User: A tryptophan on a helix, close to an arginine and two acidic side chains, marks a site on the bacterial quinol monooxygenase YgiN. What suits an antibody Fv to this surface?

Target: MGRVVIACYAPRAGREEELHHLAREHVPRLRAEGLVTGREPIISVATDGTVVEVFEWVSEAAIAAAHESAAVRAMWDEFERVSTYVPIGSLTEAARLFSEFAPLPSVSATPPPGHE

Starting Fv: VH: DVQLQESGPSLVKPSQTLSLTCSVTGDSVTSGFQSWIRKFPGNRLEYMGYVGLFGYTNYNPSLKSRISITRDTSKNQYYLDLNSVTTEDTATYYCANWNFEYWGQGTLVTVSA VL: DIVLTQSPATLSVTPGNSVSLSCRASQSIDNFLHWYQQKSHESPRLLIKYASTSESGIPSRFRGRGRGTRFRLSINSVETEDFGMYFCQQSYRLPYTFGGGTKLEIK

Predicted structure:
């Protein structure tokens, strides 16, 4: 039975862009290890800059197996260098009747050259 | 500016339980990952274990069932219990975050009668 | 458990000269090897992560290399502040393990 989790990452000062990059890679990297379902994550940003990710593990056993993967631990090591984990309840939005967050900023797309 | 500080007794008698606390300051909530490492006389370092996401724990098999690592995230504290100690458990005990980037100052624990 | 063998056990050097420290793993650990410095009465300090990546604030004279089973830490133009113990540590497989250390001392 899958497990849906909410993970909140508060960026360290000056590391916001690095955190955004890691957040976009997180579920794809876990999926390559067979640890998460095919459900796409929802990645958002709180007003204080905290990244909020909702994603689905394939099972409770997959959570334990993630800790046994050197590649996954290396990825989490990079998260720790740029952020800290915080509980969802610590966010101002979590106290509201409806918790609203901004979407994670998209990477800019540049038009192909040659239209001039 | 994360600081870790170990606290607990400096002397423990054989057969007792060694209990240490790691207090973390400088972050609002610890990473949820915390490790304990010890350094024996003669400069040998030994990874003891860590606590990770969702209550996951990993313990060095050399410590078998003698070790317990727990946490209280509301206090930003982590705890080491090592049961049934012998004089061979005399060491300097460090807490560290999981990637071993931040270390406490270490606390020497002597096990003697 | 993965055994890390460090050599030499002690390395005496005159400041200004360069040295190289060895760490050998009992099985392939890819690049999951990290180097630490520990001076007297201090805690270990991370220098190099993942074989070759310098930690923030580490002088460029510290360089790591290697993959698989053989790793080296080089210190170009050793300074007096560099003397102390050096440890390697693997994060490829739990339990994490450390090498026995190399003491770098003044000649």
């Amino acid at each position: 039975m899958g497990r849906v989790v909410i993970a909140c990452y508060a960026p360290r000062a000056g590391r916001e862009e690095e955190l955004h990059h890691l957040a976009r890679e997180h579920v794809p990297r876990l999926r390559a290890e067979g640890l998460v379902t095919g459900r796409e994550p929802i990645i958002s940003v709180a007003t204080d800059g905290t990244v909020v990710e909702v994603f689905e593990w394939v099972s409770e056993a997959a959570i334990a197996a993630a800790h046994e993967s050197a590649a996954v631990r290396a990825m989490w090591d990079e998260f720790e260098r740029v952020s800290t984990y915080v509980p969802i309840g610590s966010l101002t939005e979590a106290a509201r009747l409806f918790s609203e967050f901004a979407p994670l900023p998209s990477v800019s797309a540049t038009p192909p050259p040659g239209h001039e | 500016d994360v600081q870790l500080q170990e606290s607990g007794p400096s002397l423990v008698k054989p057969s007792q339980t060694l209990s240490l606390t790691c207090s973390v300051t400088g972050d609002s909530v610890t990473s949820g990952f915390q490790s304990w490492i010890r350094k024996f006389p003669g400069n040998r370092l030994e990874y003891m274990g860590y606590v990770g996401l969702f209550g996951y724990t990993n313990y060095n098999p050399s410590l078998k069932s003698r070790i317990s690592i727990t946490r209280d995230t509301s206090k930003n504290q982590y705890y080491l219990d090592l049961n049934s100690v012998t004089t061979e458990d005399t060491a300097t005990y460090y807490c560290a975050n999981w990637n071993f980037e931040y270390w406490g100052q270490g606390t020497l624990v002597t096990v003697s009668a | 458990d993965i055994v890390l063998t460090q050599s030499p056990a002690t390395l005496s050097v005159t400041p200004g000269n360069s040295v190289s420290l060895s760490c050998r793993a009992s099985q392939s650990i890819d690049n999951f090897l990290h180097w630490y410095q520990q001076k007297s009465h201090e805690s270990p300090r991370l220098l190099i992560k993942y074989a070759s990546t310098s930690e923030s604030g580490i002088p460029s004279r510290f360089r790591g290399r290697g993959r698989g089973t053989r790793f080296r830490l080089s210190i170009n133009s050793v300074e007096t502040e560099d003397f102390g113990m050096y440890f390697c540590q693997q994060s490829y497989r739990l339990p994490y393990t450390f090498g026995g250390g190399t003491k770098l001392e003044i000649k």

Expert: The starting model lays VH rings and a leucine against target His67, Trp76 and Tyr85, while VL surrounds target Arg73. All structures and effects here come from computational assessment of the interface, not from experiment. Numbering is sequential along each chain, and residues without a VH or VL label are the target's.

User: VH Leu53 rests against Trp76 and Tyr85, and its backbone hydrogen-bonds to His67. What does VH Leu53→Asp do?

Expert: It is predicted to be strongly deleterious. No reliable binding mode emerges, probably because a carboxylate is costly to bury against aromatic rings.

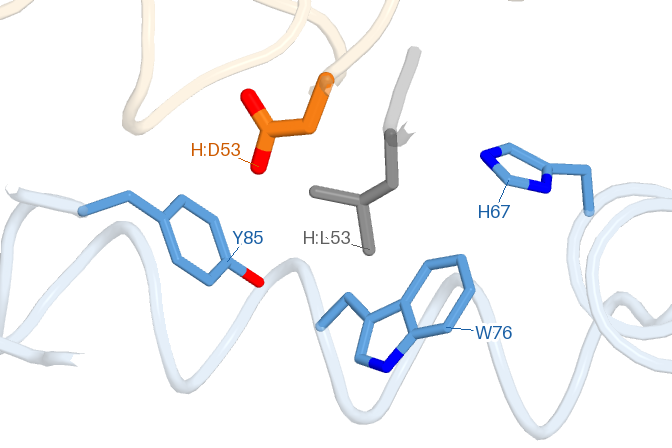
VH Leu53→Asp is overlaid on the earlier pose, with the old side chain gray, the new one orange, and target His67, Trp76 and Tyr85 blue. In every panel, a dashed line is a polar contact in that particular model; the text follows the consensus of the predictions, so the two can differ.

User: What about VH Asp27→Tyr with VH Glu101→Arg? The aspartate has no consistent partner, and the glutamate grazes Arg81.

Expert: This mutant underperforms badly in silico and cannot be placed with confidence. Repulsion from Arg81 is plausible, though either substitution could be responsible.

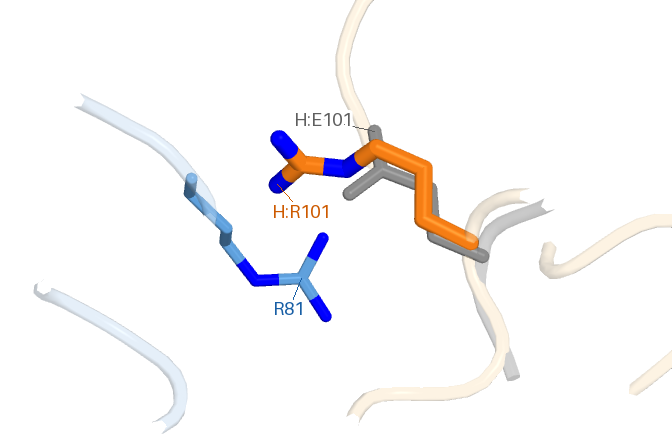
VH Glu101→Arg is overlaid on the earlier pose beside target Arg81.

User: VH Phe33 contacts Trp76 and Tyr85. How does VH Phe33→Trp fare?

Expert: The prediction is severely deleterious, with no dependable complex. The larger indole may not fit among the target's rings.

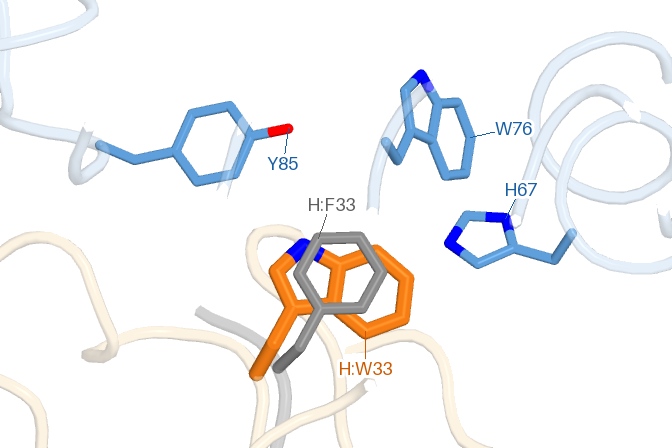
VH Phe33→Trp is superimposed on the earlier pose near target His67, Trp76 and Tyr85.

User: And VH Tyr56→Thr? The tyrosine covers Ala64 and His67 and hydrogen-bonds to Glu68.

Expert: It underperforms in silico. Threonine still touches Ala64 and His67 but loses the bond, apparently being too short to reach Glu68.

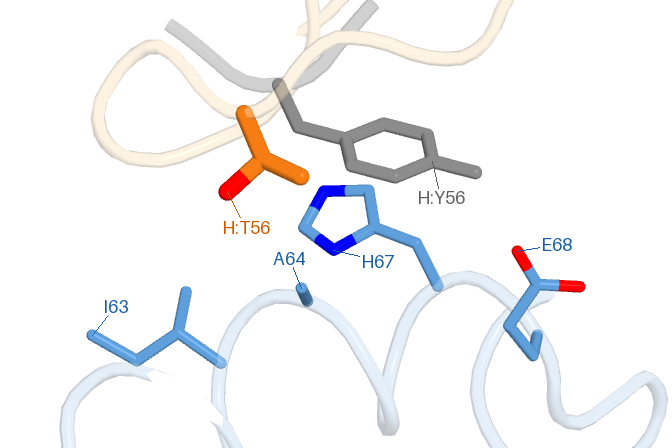
VH Tyr56→Thr appears with target Ile63, Ala64, His67 and Glu68.

User: VH Trp98 lies against Arg73, Trp76 and Asp77 and hydrogen-bonds to Glu80. What follows from VH Trp98→His?

Expert: This is predicted to be beneficial and becomes the current lead. Histidine keeps the Arg73 contact and hydrogen-bonds to Asp77, while VH Asn99 loses its own bond to that aspartate. A smaller ring may sit more comfortably along this charged helix.

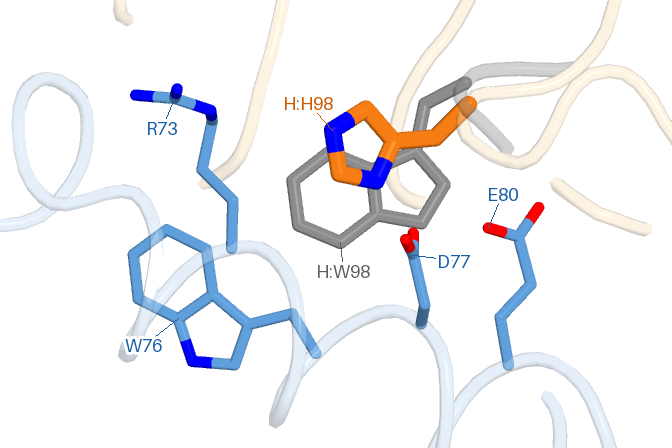
VH Trp98→His is shown with target Arg73, Trp76, Asp77 and Glu80.

User: VH Glu101 now forms a salt bridge with Arg81, which also touches the like-charged VL Lys49. What about VH Glu101→Trp plus VL Lys49→Asp?

Expert: The pair is predicted to be neutral and is not kept. The tryptophan contacts Asp77, Glu80 and Arg81, and the new aspartate takes over the salt bridge. Trading one ion pair for another may leave little net gain.

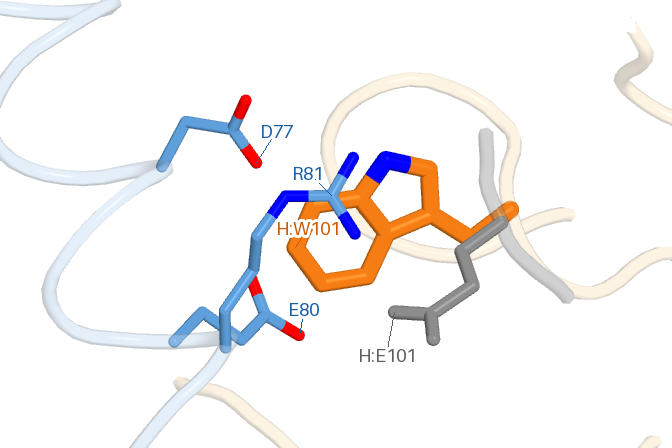
VH Glu101→Trp appears beside target Asp77, Glu80 and Arg81.

User: Suppose VH Tyr56→Glu accompanies VL Tyr96→Lys. The first ring meets Ala64, His67 and Glu68; the second touches and hydrogen-bonds to Arg73.

Expert: In silico, this greatly underperforms the current lead, and its placement is uncertain. Both new charges would face like charges, Glu68 and Arg73 respectively, so repulsion is a likely cause.

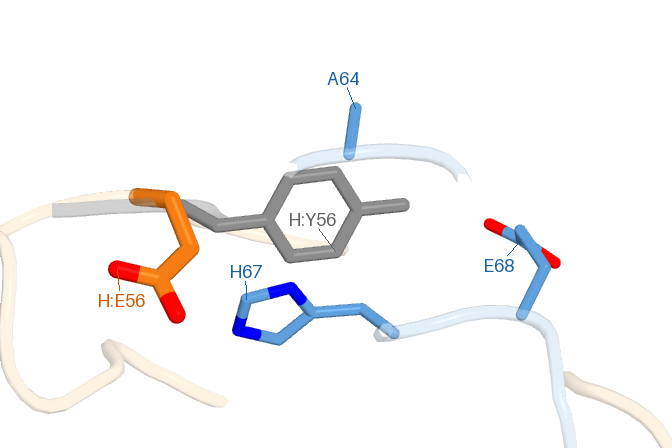
VH Tyr56→Glu is overlaid on the earlier pose near target Ala64, His67 and Glu68.

User: VH Tyr50 leans on His67, and VH Asn99 on Asp77. How do VH Tyr50→Ser and VH Asn99→Tyr do together?

Expert: They are predicted to be highly deleterious, leaving no trustworthy arrangement. Serine may open a gap, or tyrosine may crowd the helix; the effects cannot be separated.

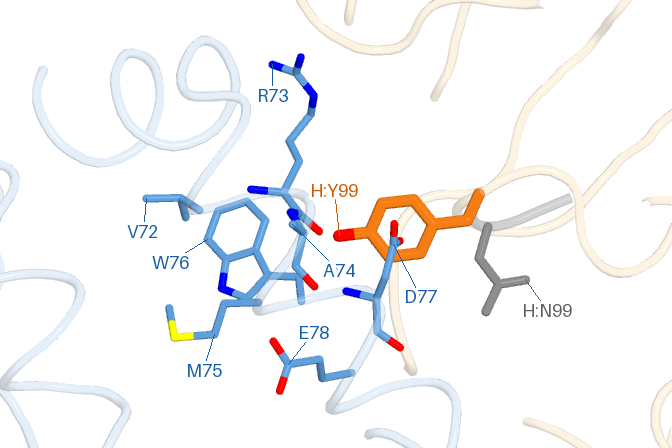
VH Asn99→Tyr is superimposed on the earlier pose along target Val72 through Glu78.

User: What of VH Gly32→Ser with VL Tyr50→Arg? The glycine skims Tyr85, while the tyrosine contacts Ala74 and hydrogen-bonds to Asp77.

Expert: The mutant underperforms in silico. Serine settles against Tyr85, but arginine only brushes Ala74 and lacks the Asp77 bond, a loss that may outweigh the gain.

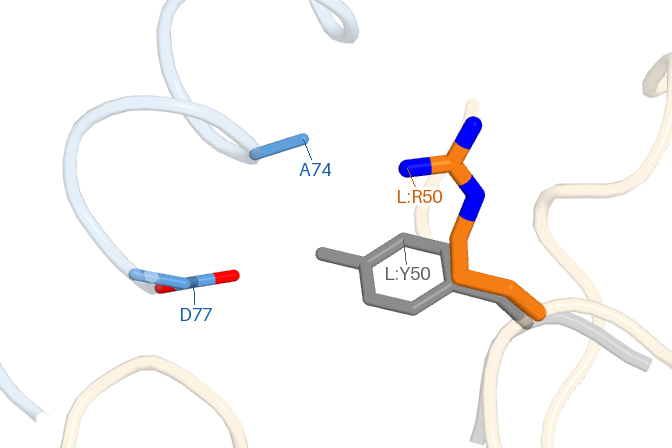
VL Tyr50→Arg is shown with target Ala74 and Asp77.

User: Consider VH Leu53→Phe with VH Asn99→Ser. The leucine meets His67, Trp76 and Tyr85, and the asparagine touches Asp77.

Expert: This pair outperforms the current lead in silico and replaces it. Phenylalanine keeps the leucine's contacts and adds packing against His67. Serine stays against Asp77 and hydrogen-bonds to Glu80 through side chain and backbone. The VH His98 backbone also bonds to Glu80, while VH Phe54 leaves Val5. Fuller aromatic packing, the new polar network or both could account for the gain.

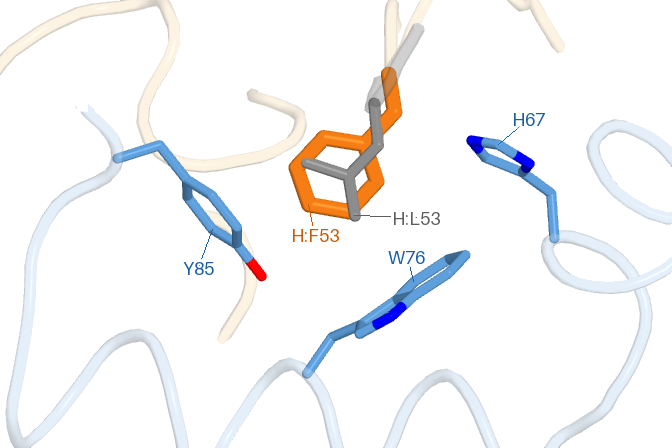
VH Leu53→Phe appears among target His67, Trp76 and Tyr85.

User: VH His98 now touches Arg73 and bonds to Asp77 and Glu80. What does VH His98→Phe change?

Expert: The predicted effect is neutral, so histidine stays. Phenylalanine contacts Arg73, Trp76 and Asp77 and retains the backbone bond to Glu80. Added packing seems to offset the missing Asp77 bond.

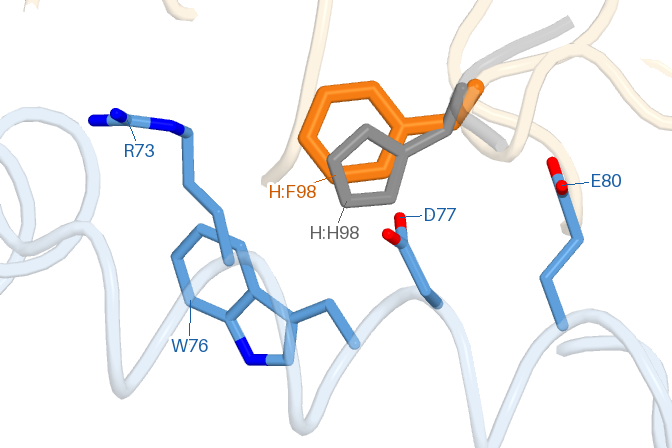
VH His98→Phe is drawn with target Arg73, Trp76, Asp77 and Glu80.

User: VL Leu94 sits against Arg73. What about VL Leu94→Phe?

Expert: It underperforms by a wide margin in silico. The ring finds no stable contact, and despite some gains elsewhere, VH Phe33 loses Trp76 and VH His98 loses its Glu80 bond. The extra bulk may shift the whole interface.

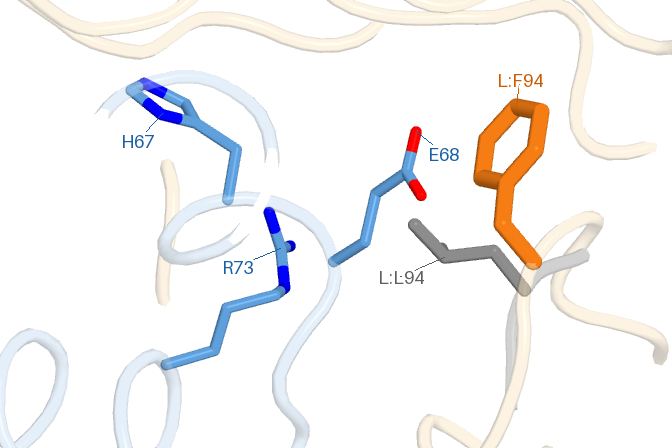
VL Leu94→Phe is shown near target His67, Glu68 and Arg73.

User: And VL Phe32→Tyr with VL Tyr92→Lys? The former position touches Ala70; the latter bonds to Arg73 through its backbone.

Expert: Together they are predicted to be neutral, and neither is retained. The new hydroxyl reaches the Ala71 backbone without evident benefit. Lysine preserves the Arg73 bond, presumably because that bond needs no particular side chain.

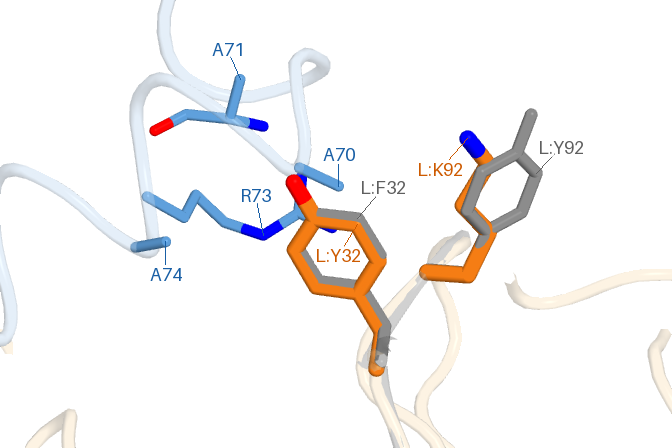
VL Phe32→Tyr and VL Tyr92→Lys appear with target Ala70, Ala71, Arg73 and Ala74.

User: VH Ser31 contacts Tyr85, and the VL Ser91 backbone bonds to Arg73. How about VH Ser31→Asn plus VL Ser91→Leu?

Expert: This roughly matches the current lead in silico and is not adopted. Asparagine bonds to the Ser83 and Tyr85 backbones and touches Thr84 and Tyr85, while leucine keeps the Arg73 bond. However, VH His98 loses its Asp77 bond and VH Glu101 its packing against Arg81, perhaps cancelling the gains.

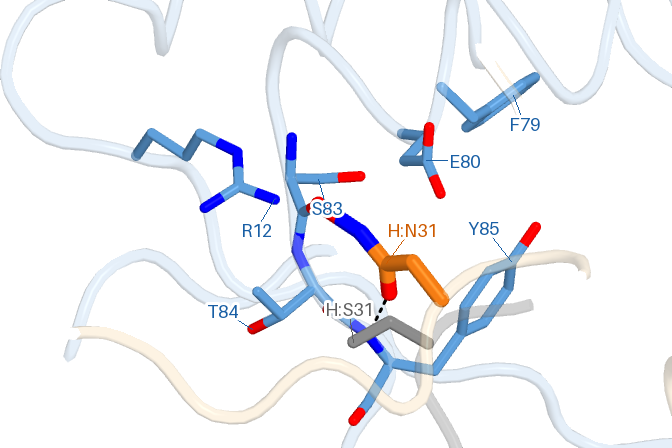
VH Ser31→Asn is drawn with nearby target residues, including Ser83, Thr84 and Tyr85.

User: What if VH Thr30→Arg joins VL Leu94→Phe? The threonine hardly reaches Tyr85, and the leucine contacts Arg73.

Expert: The combination is predicted to be deleterious. Phenylalanine again lacks a steady partner, while arginine lies against Tyr85 and Val86, and VH Tyr50 gains a bond to the His67 backbone. The setback is smaller than with phenylalanine alone, suggesting partial compensation.

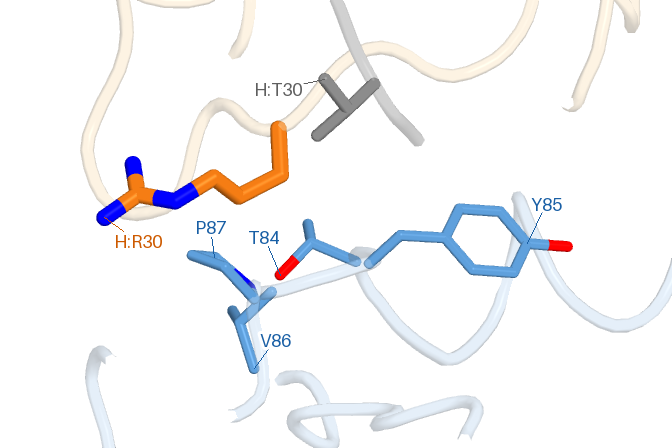
VH Thr30→Arg is shown near target Thr84 through Pro87, with the old binder overlaid on the new pose.

User: VH Tyr50 touches His67, and VH Phe54 touches Ile63. What comes of VH Tyr50→Arg with VH Phe54→Tyr?

Expert: In silico it underperforms severely, yielding no convincing complex. A charge beside His67 or a hydroxyl against nonpolar Ile63 could each be at fault.

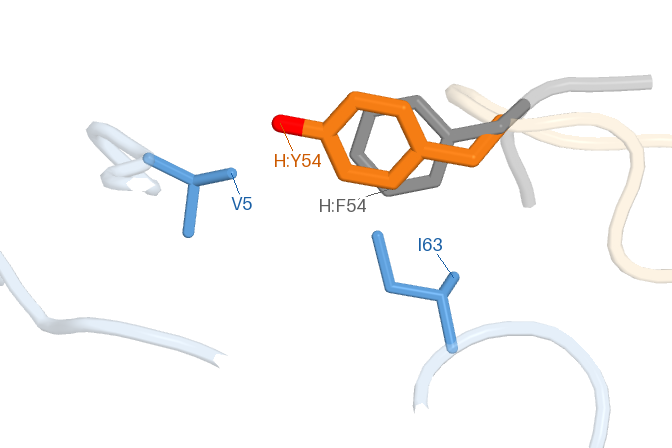
VH Phe54→Tyr appears beside target Val5 and Ile63.

User: Which design is best overall?

Expert: The current lead, carrying VH Leu53→Phe, VH Trp98→His and VH Asn99→Ser, far outperforms the start in silico and has a confidently modelled interface.

Its sequence: VH: DVQLQESGPSLVKPSQTLSLTCSVTGDSVTSGFQSWIRKFPGNRLEYMGYVGFFGYTNYNPSLKSRISITRDTSKNQYYLDLNSVTTEDTATYYCANHSFEYWGQGTLVTVSA VL: DIVLTQSPATLSVTPGNSVSLSCRASQSIDNFLHWYQQKSHESPRLLIKYASTSESGIPSRFRGRGRGTRFRLSINSVETEDFGMYFCQQSYRLPYTFGGGTKLEIK

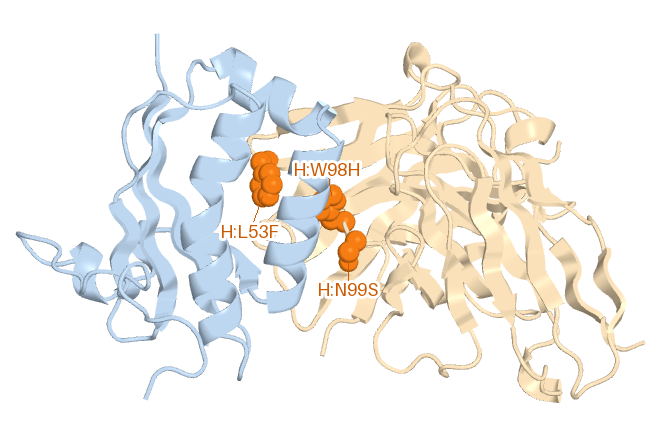
The final complex shows the target in pale blue and the binder in pale orange, with side chains that differ from the start as orange spheres.

User: So what does this target want from a binder?

Expert: The predictions favor uncharged rings around His67, Trp76 and Tyr85: phenylalanine at VH 33 and VH 53, and tyrosine at VH 50. Alongside them, VH Phe54 covers Ile63 and VH Tyr56 reaches Glu68. Near Asp77 and Glu80, they favor a single ring at VH 98, either histidine or phenylalanine, a small polar residue at VH 99, and VL Tyr50. The support for VH Phe53 and VH Ser99 applies only to the pair.

Arg73 appears best held by VL Leu94, VL Tyr96 and the backbones of VL 91 and VL 92, where side chains seem freer to vary. Arg81 appears to suit an acidic partner from either chain.

The predictions argue against charge in the aromatic patch, new like-charge pairings, a short side chain at VH 56, and extra bulk at VH 33 or VL 94.